Engineer: What surface does this nanobody cover on its target, a nucleotidyltransferase domain-containing protein from Gemmatimonadota?

Target: MHPAVLERIVRQIVEIAHPERIILFGSAARGEMGPHSDVDLLVVKAGDYLRRALAERIYIELDVDEAVDVVIATPEDLERYGDSFALVYYPALREGREVYRAA

Starting nanobody: QVQLVESGGGLVQPGGSLRLSCAASGITISSQNMGWYRQAPGKQRELVARSLYNGGTTYADSVKGRFTISRDNDKSTVYLQMNSLKPEDTAVYYCNIKIYDYDRGKISNSWGQGTQVTVSS

Analyst: It covers a helix bearing the target's Tyr59, a strand around Val70, an acidic loop around Asp65 and another loop around His36. The binder's CDR3 lies along the helix and strand, while its framework meets the loops. Numbering is sequential along each chain, not an antibody scheme. All structures and outcomes here are model predictions, plausible but unverified.

Engineer: What do I107V and S108T do in CDR3?

Analyst: The calculation strongly disfavors them, finding no reliable pose. The binder's Ile107 packs against the target's Ile58, Tyr59 and Val70 and pairs backbones with Val70, while Ser108 only grazes target Asp69. Valine may underfill that hydrophobic patch, though either substitution could be responsible.

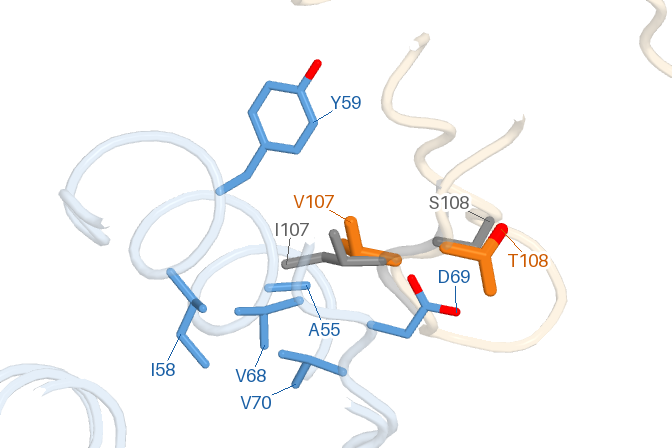
I107V and S108T on the earlier pose near target Ile58, Tyr59 and Val70, with old side chains gray, new ones orange and target residues blue. Here and below, any dashes link polar atoms that lie close in one sampled model; the description keeps to bonds found in a majority of the models.

Engineer: And I107N with N109R?

Analyst: This mutant is expected to be a much weaker binder, with no dependable placement. Asparagine makes position 107 polar, and arginine is probably too long to reproduce Asn109's hydrogen bonds to the target's Val68 backbone and Asp69.

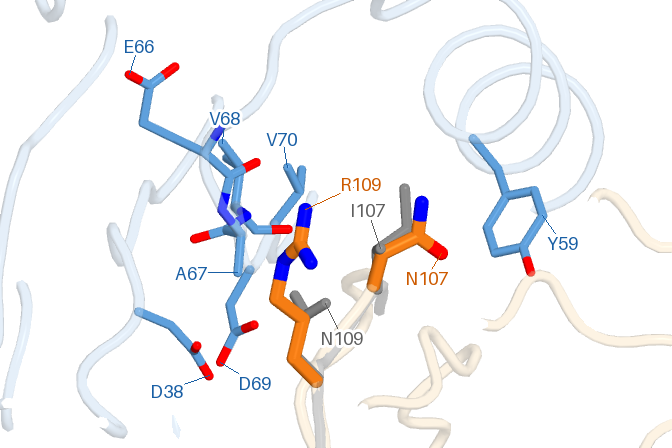
I107N and N109R on the earlier pose, near target Val68, Asp69 and Val70.

Engineer: What about K98I and R104Q?

Analyst: They are heavily disfavored, and the pose becomes uncertain. The binder's Lys98 packs on target Tyr59 and hydrogen-bonds to its backbone, which an isoleucine side chain cannot do. Arg104 only brushes target Arg51.

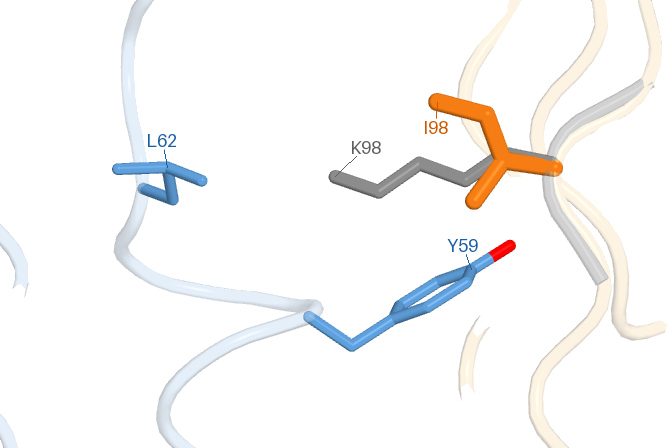
K98I on the earlier pose, near target Tyr59 and Leu62.

Engineer: I107V with S108E?

Analyst: A far weaker binder is expected, without a settled pose. Besides shortening side chain 107, this puts a negative charge near the target's Asp69, possibly adding repulsion.

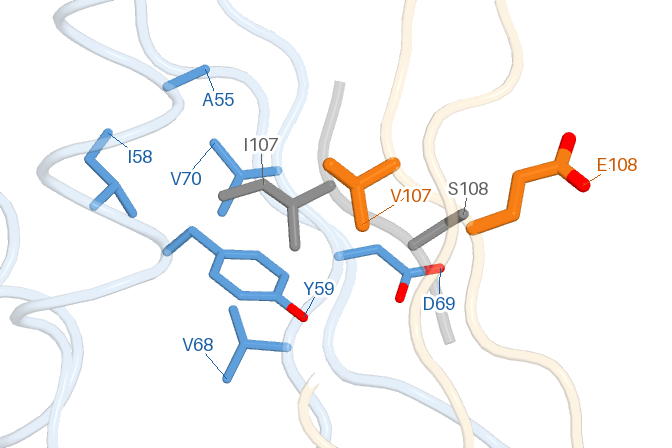
I107V and S108E on the earlier pose, near target Ile58, Asp69 and Val70.

Engineer: How do K106T and I107Y fare?

Analyst: The calculation strongly disfavors the pair. Thr106 keeps lysine's packing on target Val71 and adds a hydrogen bond to Val70's backbone. But Tyr107 gives up isoleucine's contacts for the target's Ala55 and Glu56, and the binder shifts, suggesting the ring fits poorly.

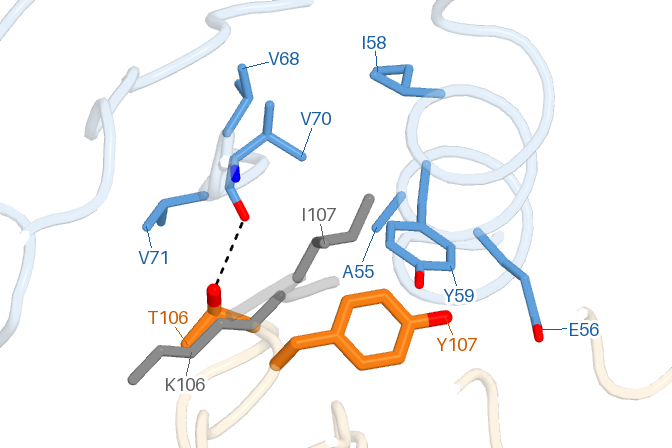
K106T and I107Y near target Ala55, Glu56, Val70 and Val71.

Engineer: And Q32T with I107Y?

Analyst: That mutant is expected to bind much more weakly, and has no reliable pose. Gln32 in CDR1 hardly touches target Tyr59, so the tyrosine is the likelier cause.

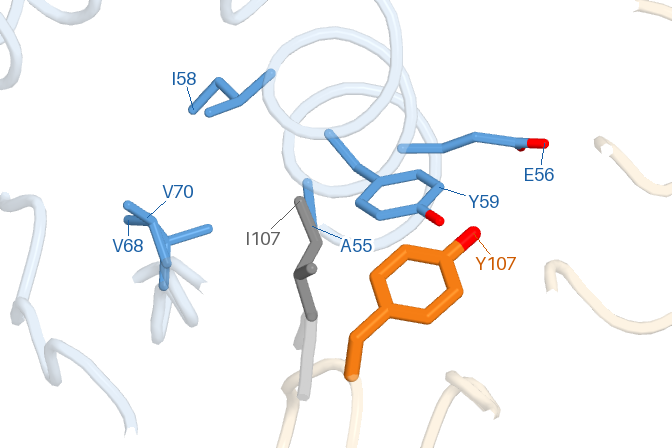
I107Y near target Ile58, Tyr59 and Val70.

Engineer: What does I99T do?

Analyst: It is sharply disfavored, leaving the placement unresolved. The binder's Ile99 barely reaches target Tyr59, so contacts don't explain this; perhaps it supports CDR3's shape.

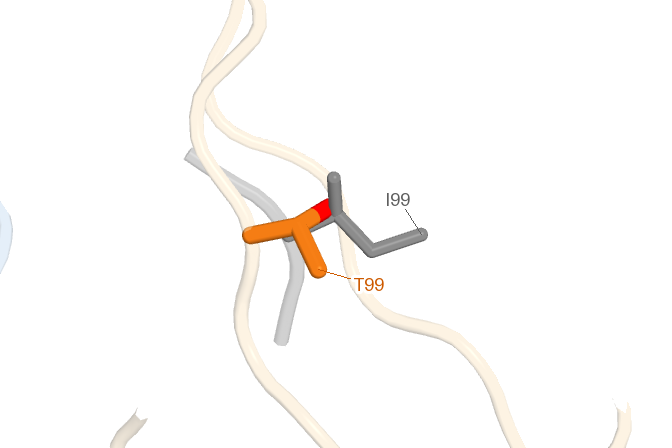
I99T, with no target residue close enough to draw.

Engineer: G105N?

Analyst: Expect a much weaker binder, with no convincing pose. This CDR3 glycine lies lightly against the target's helix and strand, near Ala55 and Ile72. The spot may need glycine's small size or backbone freedom.

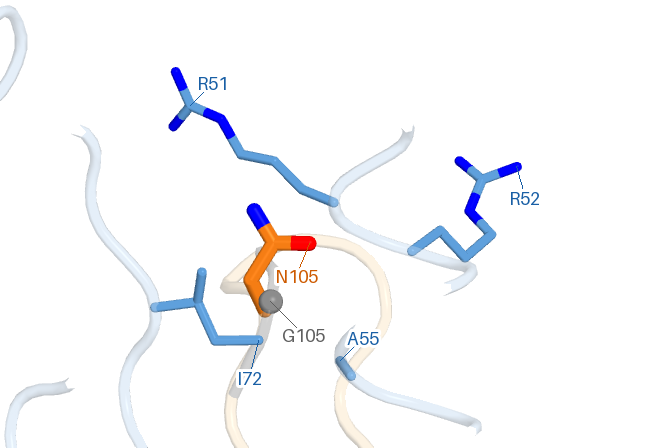
G105N near target Arg51, Ala55 and Ile72.

Engineer: And R104Q with G105D?

Analyst: The calculation heavily disfavors them and settles on no pose. Both original residues only skim the target, but aspartate brings bulk and charge to the glycine's place near target Ile72.

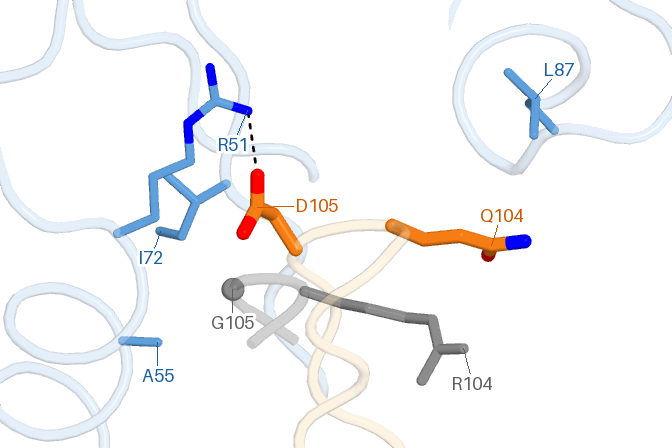
R104Q and G105D near target Arg51, Ala55 and Ile72.

Engineer: What about G105I?

Analyst: It is expected to be a far weaker binder. Ile105 gains packing on the target's Ala55, Val70 and Ile72 and a backbone bond with Val70. Yet the framework's Tyr37 and Arg45 lose hydrogen bonds to target Asp65 and Pro35, so the local gain seems to unseat distant contacts.

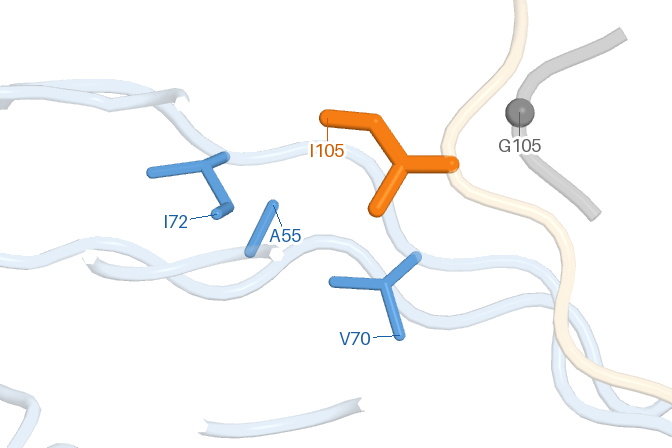
G105I near target Ala55, Val70 and Ile72, with the old binder laid onto the new pose.

Engineer: K98L with S108R?

Analyst: These are strongly disfavored, with no trustworthy pose. Arginine could in principle pair with target Asp69, but leucine lacks the lysine amine that bonds to target Tyr59's backbone. Their effects can't be separated.

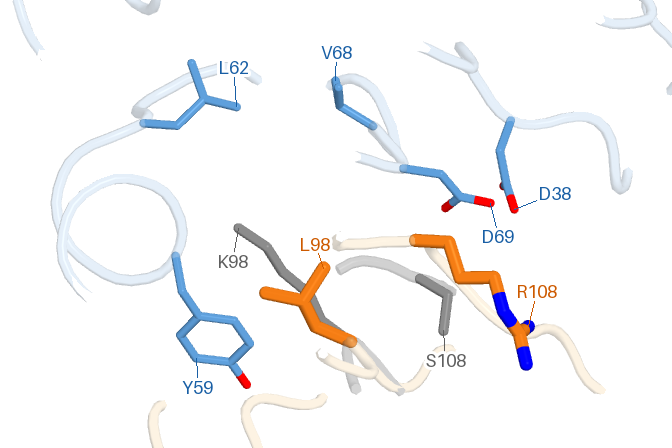
K98L and S108R on the earlier pose, near target Tyr59 and Asp69.

Engineer: How about N33H and T58K?

Analyst: The calculation favors this mutant, which replaces the starting design as the current lead. His33 in CDR1 keeps asparagine's contacts with target Tyr59 and takes over the hydrogen bond to its backbone from the binder's Lys98. In CDR2, Thr58 has no steady contact, whereas lysine forms salt bridges with the target's Asp63 and Asp65. Either substitution may drive the gain.

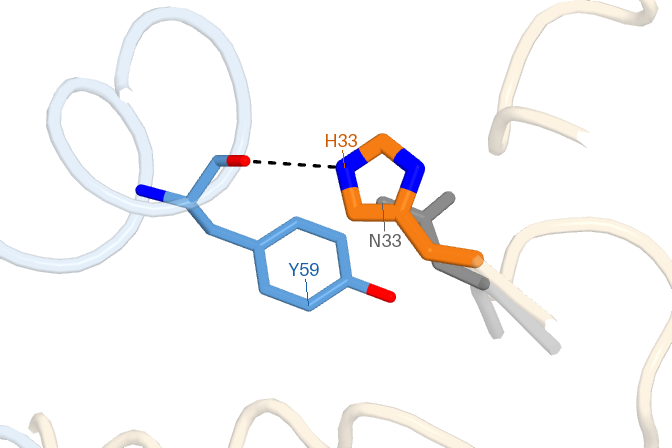
N33H beside target Tyr59.

Engineer: What do Y100L and S108N do to that lead?

Analyst: A stronger binder is expected, and both carry into the current lead. Leu100 loses tyrosine's hydrogen bond to target Arg52's backbone but still packs on Ala55, Glu56 and Tyr59. The binder's Tyr102 gains a hydrogen bond to Glu56, perhaps using the freed room. Asn108, like serine, only grazes target Asp69.

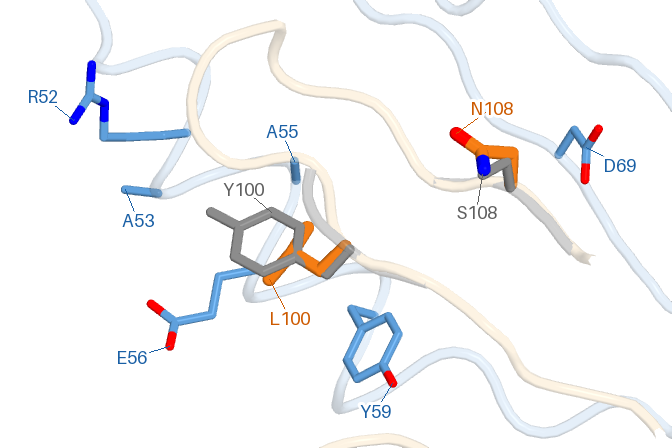
Y100L and S108N near target Ala55, Glu56, Tyr59 and Asp69.

Engineer: And S31G with L100E?

Analyst: They are strongly disfavored, and no clear pose emerges. Ser31 in CDR1 scarcely meets target Tyr59. Glutamate replaces leucine's packing surface with a charge beside target Glu56, a plausible source of repulsion.

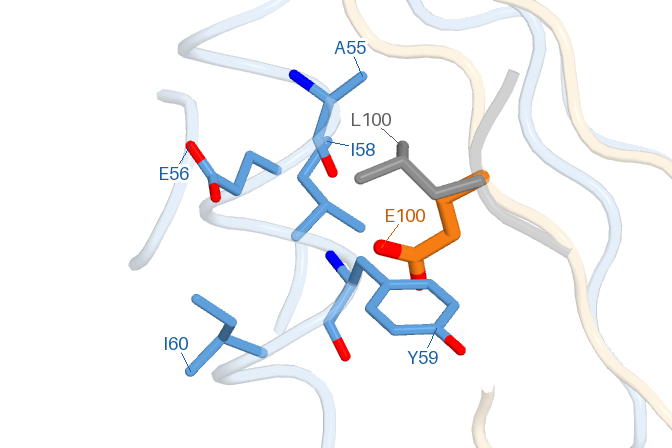
L100E on the earlier pose, near target Ala55, Glu56 and Tyr59.

Engineer: Y102A with I107F?

Analyst: The expectation is a much weaker binder, with no reliable placement. Alanine removes the side chain that packs on target Arg52 and bonds to Glu56, while phenylalanine may crowd isoleucine's site.

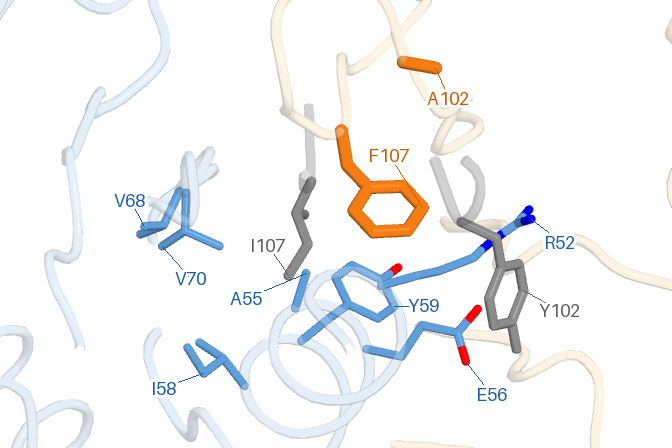
Y102A and I107F near target Arg52, Glu56, Tyr59 and Val70.

Engineer: What about H33F and K98W?

Analyst: The calculation disfavors them by a wide margin. Both rings pack on target Tyr59, but the hydrogen bonds that His33 and Lys98 make with it disappear. The binder shifts and loses framework bonds to target Asp65 and Pro35. Packing alone apparently cannot hold the arrangement.

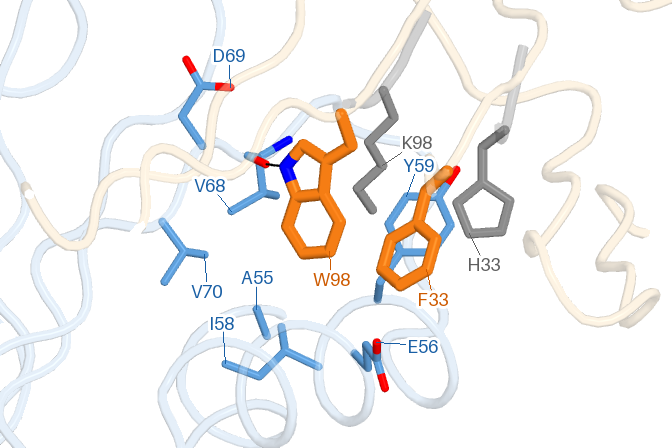
H33F and K98W near target Glu56 and Tyr59.

Engineer: N109I?

Analyst: This is expected to be a far weaker binder. Isoleucine packs on target Ala67 and Val68 and keeps the main-chain bond to Asp69, but loses asparagine's side-chain hydrogen bonds. The binder's Trp111 and Gly112 also lose contacts with target His36. A new salt bridge from framework Arg45 to target Asp38 evidently doesn't compensate.

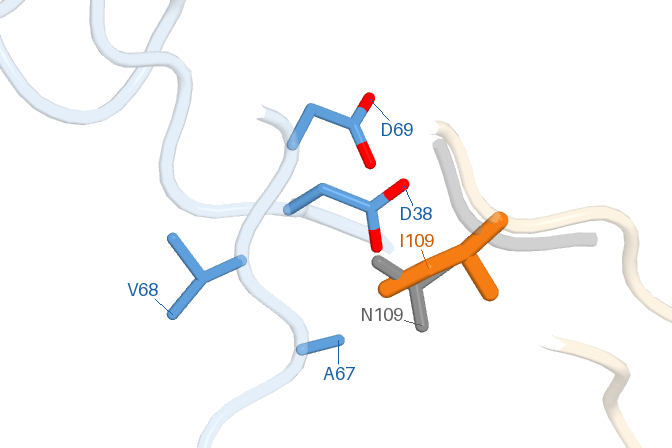
N109I near target Ala67, Val68 and Asp69.

Engineer: And Y53I with I107Y?

Analyst: The pair is heavily disfavored and lacks a dependable pose. It removes the CDR2 ring resting on target Ile60 and again puts tyrosine at binder position 107, so Y53I's own effect is unknown.

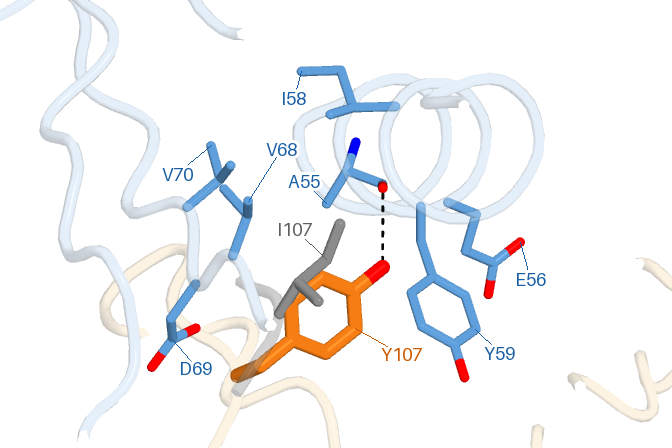
I107Y near target Ile58, Tyr59 and Val70.

Engineer: What does L100P do?

Analyst: It is favored by the calculation and becomes the current lead. Of leucine's contacts, proline keeps only target Tyr59. The binder's Tyr102 trades its hydrogen bond to target Glu56 for packing on Ala55 and Tyr59, and Gly105 pairs backbones with target Ile72. Proline's compact, rigid ring may help CDR3 settle against the target.

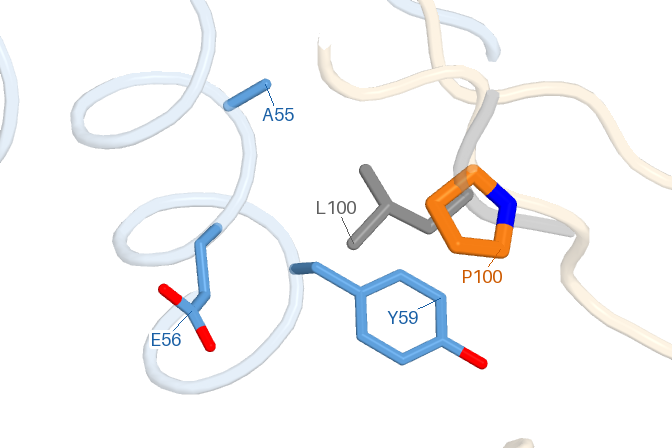
L100P near target Ala55, Glu56 and Tyr59.

Engineer: Which design is best overall?

Analyst: That one, carrying N33H, T58K, Y100P and S108N. It is expected to be a much stronger binder than the start, with a confidently predicted interface.

Final nanobody: QVQLVESGGGLVQPGGSLRLSCAASGITISSQHMGWYRQAPGKQRELVARSLYNGGTKYADSVKGRFTISRDNDKSTVYLQMNSLKPEDTAVYYCNIKIPDYDRGKINNSWGQGTQVTVSS

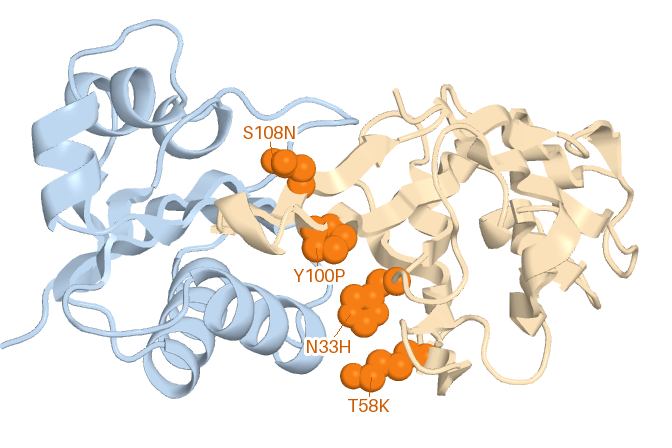
The final complex, with the target pale blue, the binder pale orange and side chains that differ from the start as orange spheres.

Engineer: So what does this target want?

Analyst: The predictions favor surrounding the target's Tyr59 with both packing and hydrogen bonds, from the binder's His33 and Lys98, alongside a compact Pro100 and an aromatic Tyr102. Along the target's strand, they favor glycine at binder position 105, isoleucine at 107 and a hydrogen-bonding asparagine at 109. The binder's Lys58 complements the acidic loop, while its Tyr37, Arg45, Arg50 and Trp111 hold the two loops.

They argue against side chains at 105, threonine at 99 and isoleucine at 109. Replacing Ile107 or Lys98, or putting an acid at 100, also looks costly, though those changes appear only in pairs. Extra packing is not favored when it comes at the expense of the framework's hydrogen bonds.